User: The target is a rhodanese domain-containing protein from a boreoeutherian mammal, possibly just one domain, and the binder is a nanobody.

Target: MAGEPTVSLPELRSLLASGRARLFDVRSREEAAAGTIPGALNIPVSELESALQMEPAAFKALYSAEKPKLEENLIFFCQIGKRGLQATQLAQRLGYKGYGLLAGRW

Starting nanobody: QVQLVESGGGLVQVGGSLRLSCVVSGSISDDYWTGWYRQAPGKRREMVADIIIDELIMYAGSVKGRFTISRDNAKKTSYLQMNNVKPEDTGVYYCRLLSGDDYWGQGTQVTVSS

A model of the two together, with the target as the first chain:
Amino acid sequence: MAGEPTVSLPELRSLLASGRARLFDVRSREEAAAGTIPGALNIPVSELESALQMEPAAFKALYSAEKPKLEENLIFFCQIGKRGLQATQLAQRLGYKGYGLLAGRW
Amino acid sequence: QVQLVESGGGLVQVGGSLRLSCVVSGSISDDYWTGWYRQAPGKRREMVADIIIDELIMYAGSVKGRFTISRDNAKKTSYLQMNNVKPEDTGVYYCRLLSGDDYWGQGTQVTVSS
Repeated sequence: MAGEPTVSLPELRSLLASGRARLFDVRSREEAAAGTIPGALNIPVSELESALQMEPAAFKALYSAEKPKLEENLIFFCQIGKRGLQATQLAQRLGYKGYGLLAGRW
Repeated sequence: QVQLVESGGGLVQVGGSLRLSCVVSGSISDDYWTGWYRQAPGKRREMVADIIIDELIMYAGSVKGRFTISRDNAKKTSYLQMNNVKPEDTGVYYCRLLSGDDYWGQGTQVTVSS
């Protein structure tokens, strides 16, 4: 596959406006508690695989949010490093449409 | 070449206000991620505020409600309005811009005195 699965800022704006995008902060709970993107759901990359494989009711109980559907666009944020890329690849292996938020440009 | 020039740093009394500016020179895309980071003596550099897009602005919890990030795209300038400053706000403030590449300014010193 050519290139990294990233979303440009114009694409991010379009996806958010569509109402079909889900934004995730894949940094640690401590990092997200110190400040995160409004509307993002924090799921540390270390537990993302388990989270996306659990039953919808269990997901909702644990994260207080609906489990993402396969047709939604999942956008993974981290500030520094490769956690956004790791999350994107993991989600894609599980059948989701996953994208990194400028992860390859950090 | 893209260059970032910070200004507006200096000495400010506790409870006071200060406004930092970051002017971008050179050619950049119309869409860019910009933000402010700071580093206190003996500490790691930390995020203060980021504008990813105008709809998605992120603040460190320690500054939320006191600081405001904004930008003027016509002037290629970002601002950090610092209100009700505290001693722990002392440090070097860096402008950051992500537009293809990751750019940092040289930093501007902010010192909060009692």

Where does it sit?

Expert: It covers a largely hydrophobic patch, including the target's Leu9, Ile37, Phe77 and Leu101, bordered by Arg13 and Gln79. Numbering is sequential along each chain, not an antibody scheme. All structures and outcomes here are computed predictions, with nothing measured in a lab.

User: Taking this nanobody as the template, what does glycine in place of Leu98 do?

Expert: Predicted binding is reduced. This CDR3 leucine only grazes the target's Leu102, but with glycine, the binder's Trp33 loses the target's Phe77 and Leu102. Added flexibility may unsettle neighboring loops.

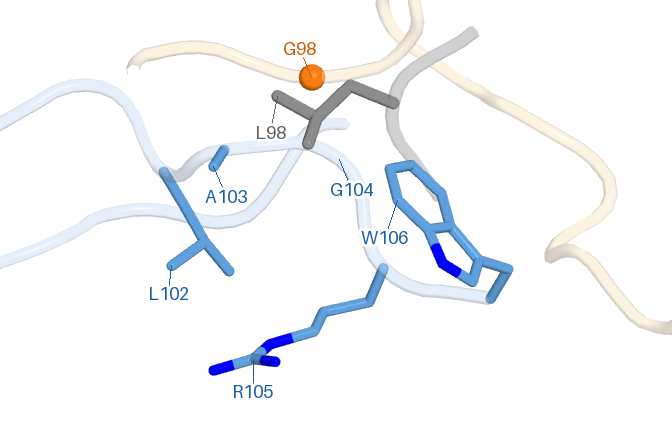
Glycine in place of Leu98 near target Leu102 and Trp106, with old side chains gray, new ones orange and target residues blue. Throughout, dashed lines are the polar contacts of just the one model drawn; the text goes by what most predictions agree on, which may be fewer bonds.

User: What about phenylalanine in place of Leu56, leucine in place of Ile57 and tyrosine in place of Leu98?

Expert: The mutant is predicted to weaken binding. In CDR2, Leu56 nestles against the target's Leu16, Leu23 and Ile37, whereas phenylalanine merely brushes Ile37. Tyr98 reaches the target's Ile80, but the pose shifts and the binder's Asp31 loses its salt bridge.

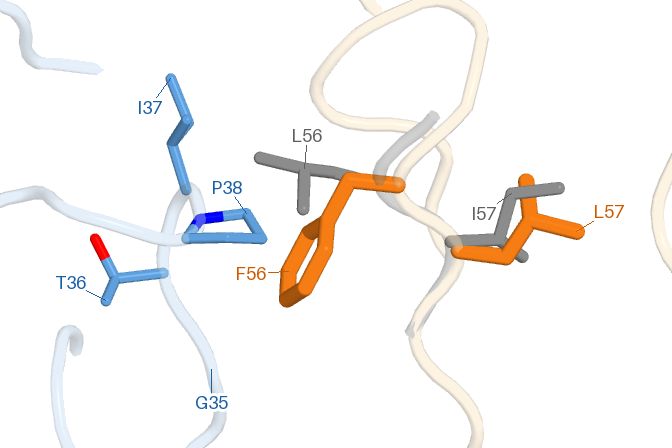
Phe56 and Leu57 near target Ile37 and Pro38, with the old binder overlaid on the new pose.

User: Valine in place of Trp33, with threonine in place of Met58?

Expert: Predicted binding is greatly reduced, with no reliable pose. CDR1's Trp33 covers the target's Phe77, Leu101 and Leu102, while CDR2's Met58 spans Gly35 to Ile37, Phe77 and Gln79. Shorter side chains probably cannot fill those spaces.

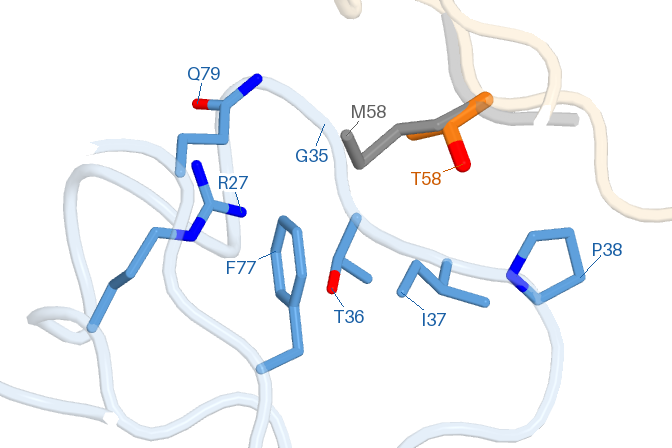
Thr58 near target Ile37, Phe77 and Gln79, overlaid on the template's pose.

User: Aspartate in place of Glu55?

Expert: This is predicted to destabilize the complex. CDR2's Glu55 forms a salt bridge with the target's Arg13, which the shorter aspartate apparently cannot reach. The binder's Asp54 takes over, but its Leu56 loses the target's Leu16 and Leu23.

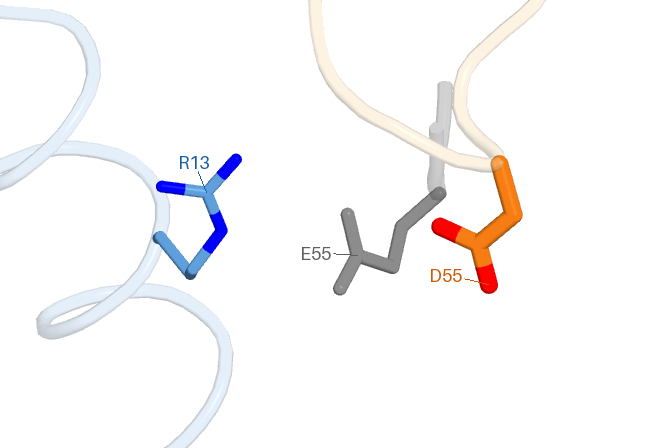
Aspartate in place of Glu55 near target Arg13.

User: Leucine in place of Arg96 and tryptophan in place of Asp102?

Expert: Predicted binding falls sharply, and no dependable pose emerges. In CDR3, Arg96 only skims the target's Gln79 and Ile80, and Asp102 has no lasting contact, so contacts don't explain this.

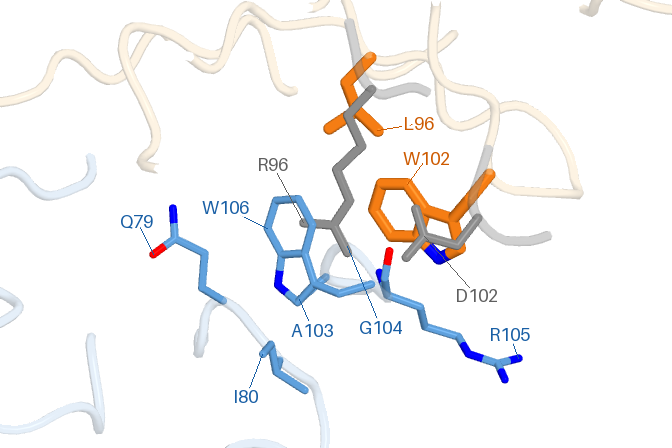
Leu96 and Trp102 near target Gln79, Ile80 and Arg105.

User: Leucine in place of Ile53, serine in place of Leu56 and tyrosine in place of Leu98?

Expert: Together they are predicted to weaken binding greatly, leaving the pose uncertain. CDR2's Ile53 rests on the target's Leu9, Leu12 and Arg13. Small, polar serine plausibly forfeits Leu56's hydrophobic packing, though no change is isolated.

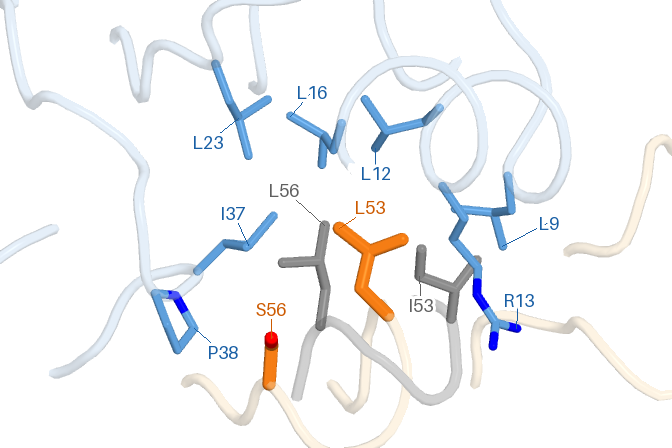
Leu53 and Ser56 near target Leu12, Leu16 and Leu23.

User: Tryptophan in place of Tyr32, glutamate in place of Trp33 and arginine in place of Gly100?

Expert: The mutant is predicted to destabilize the complex severely, with no credible pose. Tyr32 in CDR1 and Gly100 in CDR3 hardly meet the target. The likelier problem is putting a charge where Trp33 covers hydrophobic residues.

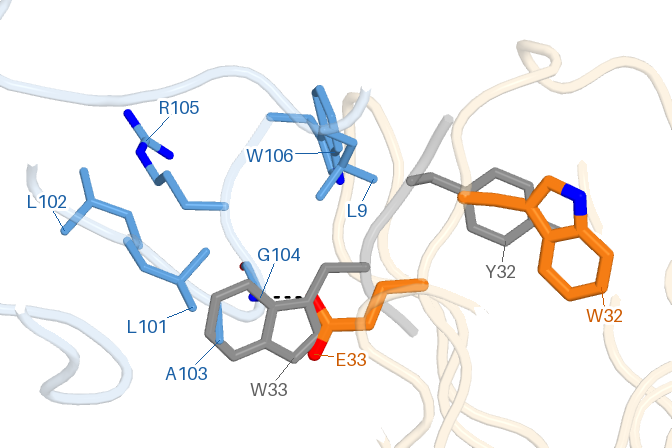
Trp32 and Glu33 near target Leu9, Leu101 and Leu102.

User: Leucine in place of Asp50, glycine in place of Leu98 and glutamate in place of Asp102?

Expert: Predicted binding is improved, and this becomes the template. CDR2's Asp50 hydrogen-bonds to the target's Gln79; leucine instead lightly touches Phe77 and Gln79. The binder's Glu102 grazes the target's Gly104 and Arg105, and Gly98 makes no steady contact. Removing a charge beside hydrophobic surface may help, but credit is unclear, and Trp33 actually loses some packing.

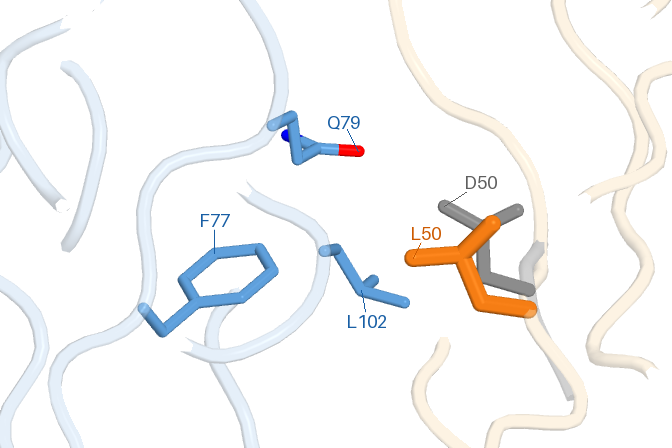
Leucine in place of Asp50 near target Phe77 and Gln79.

User: Tyrosine in place of Ile52 and arginine in place of Ser99?

Expert: Predicted binding is much reduced, without a trustworthy pose. CDR2's Ile52 lies against the target's Ile37 and Leu101, where a ring may fit awkwardly. CDR3's Ser99 has no steady contact to lose.

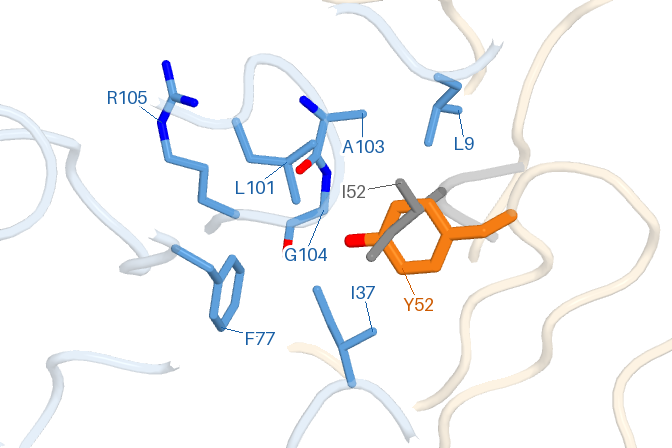
Tyrosine in place of Ile52 near target Ile37 and Leu101.

User: The same pair, plus aspartate in place of Leu50?

Expert: This too is predicted to weaken binding greatly. Restoring the aspartate that can hydrogen-bond to the target's Gln79 does not recover a reliable pose.

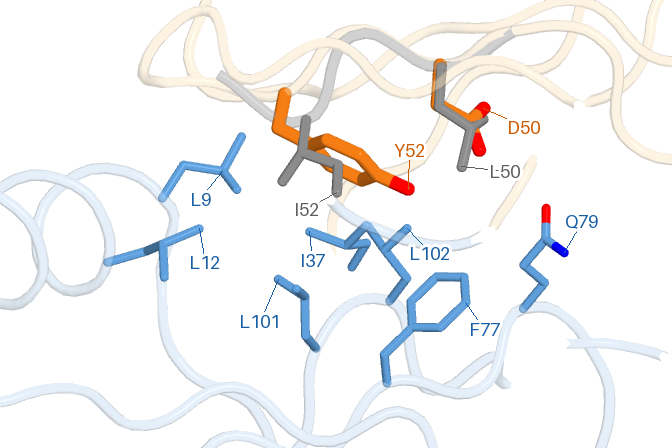
Tyr52 and Asp50 near target Phe77 and Gln79, overlaid on the template's pose.

User: Phenylalanine in place of Leu50, tyrosine in place of Ile53 and asparagine in place of Leu56?

Expert: These are predicted to destabilize the complex badly, and the pose is unresolved. The rings may crowd the interface, while polar asparagine seems ill suited to Leu56's partners, the target's Leu23 and Ile37.

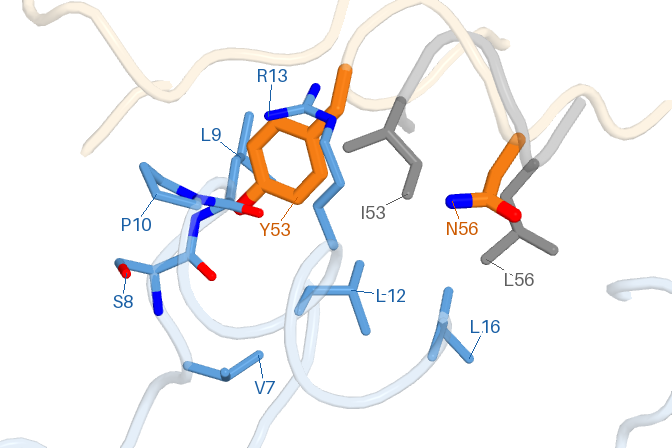
Tyr53 and Asn56 near target Leu12, Arg13 and Leu16, overlaid on the template's pose.

User: Tyrosine in place of Ile52 with glutamate in place of Asp54?

Expert: Predicted binding is reduced. Tyrosine contacts the target's Leu9, Phe77, Leu101 and Leu102 and hydrogen-bonds to Ala103's backbone, but the binder's Trp33 loses Leu102, suggesting the rings compete. Neither acid at CDR2 position 54 engages the target steadily.

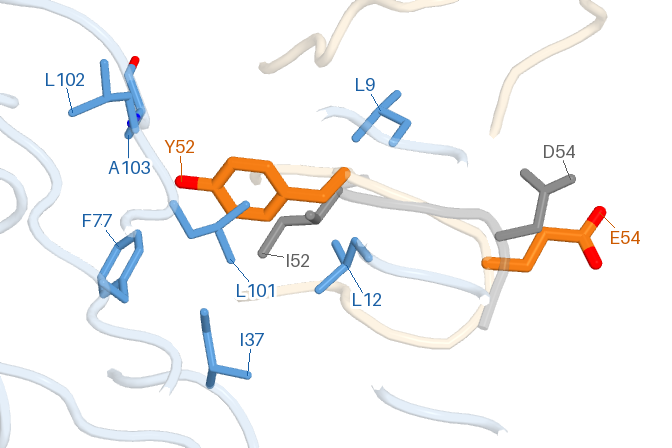
Tyr52 and Glu54 near target Phe77, Leu101 and Ala103.

User: Glutamate in place of Asp31 and leucine in place of Ile53?

Expert: The pair is predicted to strengthen binding greatly and becomes the template. In CDR1, Asp31 by now rests only on the target's Pro10; longer glutamate adds Leu9 and a salt bridge to Arg13, while the binder's Glu55 loses its own. Leu53 keeps the target's Leu12 and Arg13, and the binder's Tyr37 and Met58 gain the target's Trp106. Either change, or both, could be responsible.

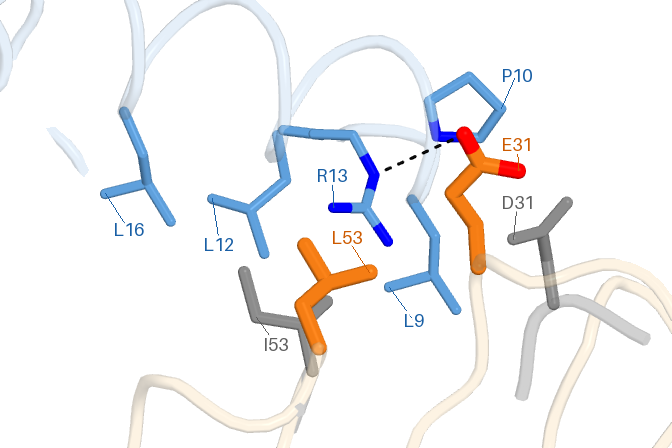
Glu31 and Leu53 near target Leu9, Pro10 and Arg13.

User: Glycine in place of Trp33, valine in place of Ile52 and arginine in place of Glu55?

Expert: Predicted binding drops steeply, with no convincing pose. Trp33 now covers the target's Leu9 and Leu102, and Ile52 its Leu101, Leu102 and Trp106. Shrinking both probably hollows the interface, and arginine may repel the target's Arg13.

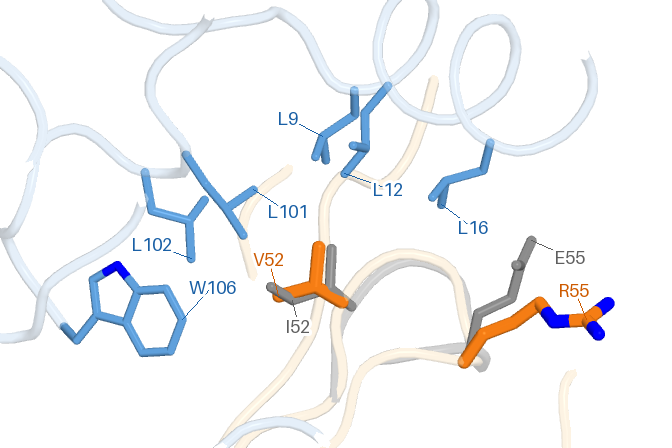
Val52 and Arg55 near target Leu16, Leu101 and Trp106, overlaid on the template's pose.

User: Tyrosine in place of Ile52 alone?

Expert: It is predicted to weaken binding greatly, leaving no reliable pose. With the change isolated, the space by the target's Leu101, Leu102 and Trp106 appears to suit compact isoleucine better than a ring.

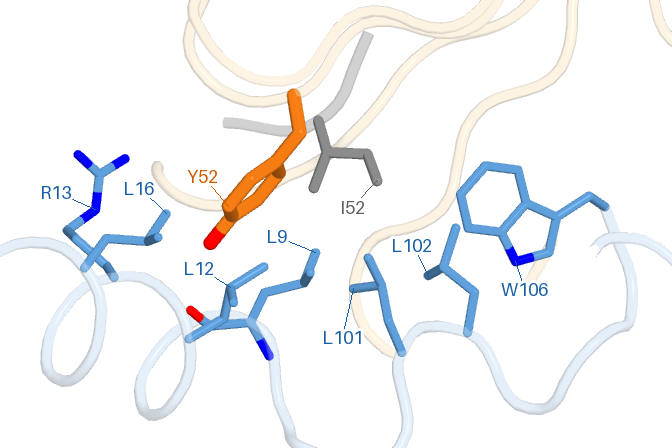
Tyr52 near target Leu101, Leu102 and Trp106, overlaid on the template's pose.

User: Isoleucine in place of Leu50?

Expert: This is predicted to stabilize the complex and becomes the template. Both side chains lean on the target's Trp106, so contacts don't explain the gain. Isoleucine's branching may suit the backbone better.

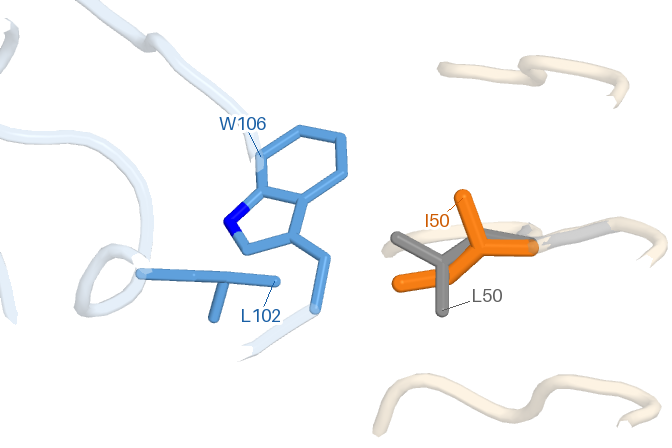
Isoleucine in place of Leu50 near target Leu102 and Trp106.

User: Aspartate in place of Ile50 and isoleucine in place of Leu53?

Expert: Predicted binding is greatly reduced. Position 53 keeps the same partners, but aspartate trades the target's Trp106 for a hydrogen bond to Gln79. The pose shifts, and the binder's Tyr37 and Met58 also lose Trp106, suggesting that this packing outweighs the polar bond.

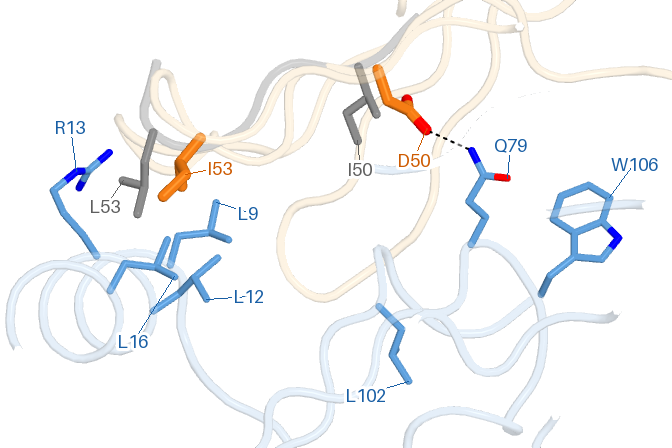
Asp50 and Ile53 near target Arg13, Gln79 and Trp106.

User: Which design comes out best overall?

Expert: The template carrying Glu31, Ile50, Leu53, Gly98 and Glu102. Its predicted binding is greatly improved over the start, with a confidently modelled interface.

Final nanobody: QVQLVESGGGLVQVGGSLRLSCVVSGSISDEYWTGWYRQAPGKRREMVAIIILDELIMYAGSVKGRFTISRDNAKKTSYLQMNNVKPEDTGVYYCRLGSGDEYWGQGTQVTVSS

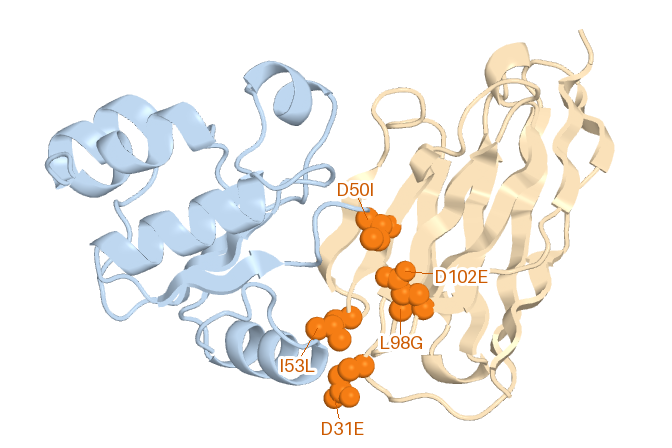
The final complex, target pale blue and binder pale orange, with side chains that differ from the start as orange spheres.

User: What does this target want from a binder?

Expert: The predictions favor a hydrophobic center with an acidic edge. That means tryptophan at binder position 33 over the target's Leu9 and Leu102, isoleucine at 52 on Leu101 and Leu102, and leucines at 53 and 56 along Leu12, Leu16 and Leu23. The binder's Ile50, Met58 and framework Tyr37 gather around the target's Trp106. At the edge, the binder's Glu31 pairs with the target's Arg13, and its Arg96 hydrogen-bonds to the backbone of the target's Arg105.

They disfavor tyrosine at 52 and, less certainly because those changes come in groups, small or charged residues at 33, polar or aromatic ones at 56, and a return to aspartate at 50.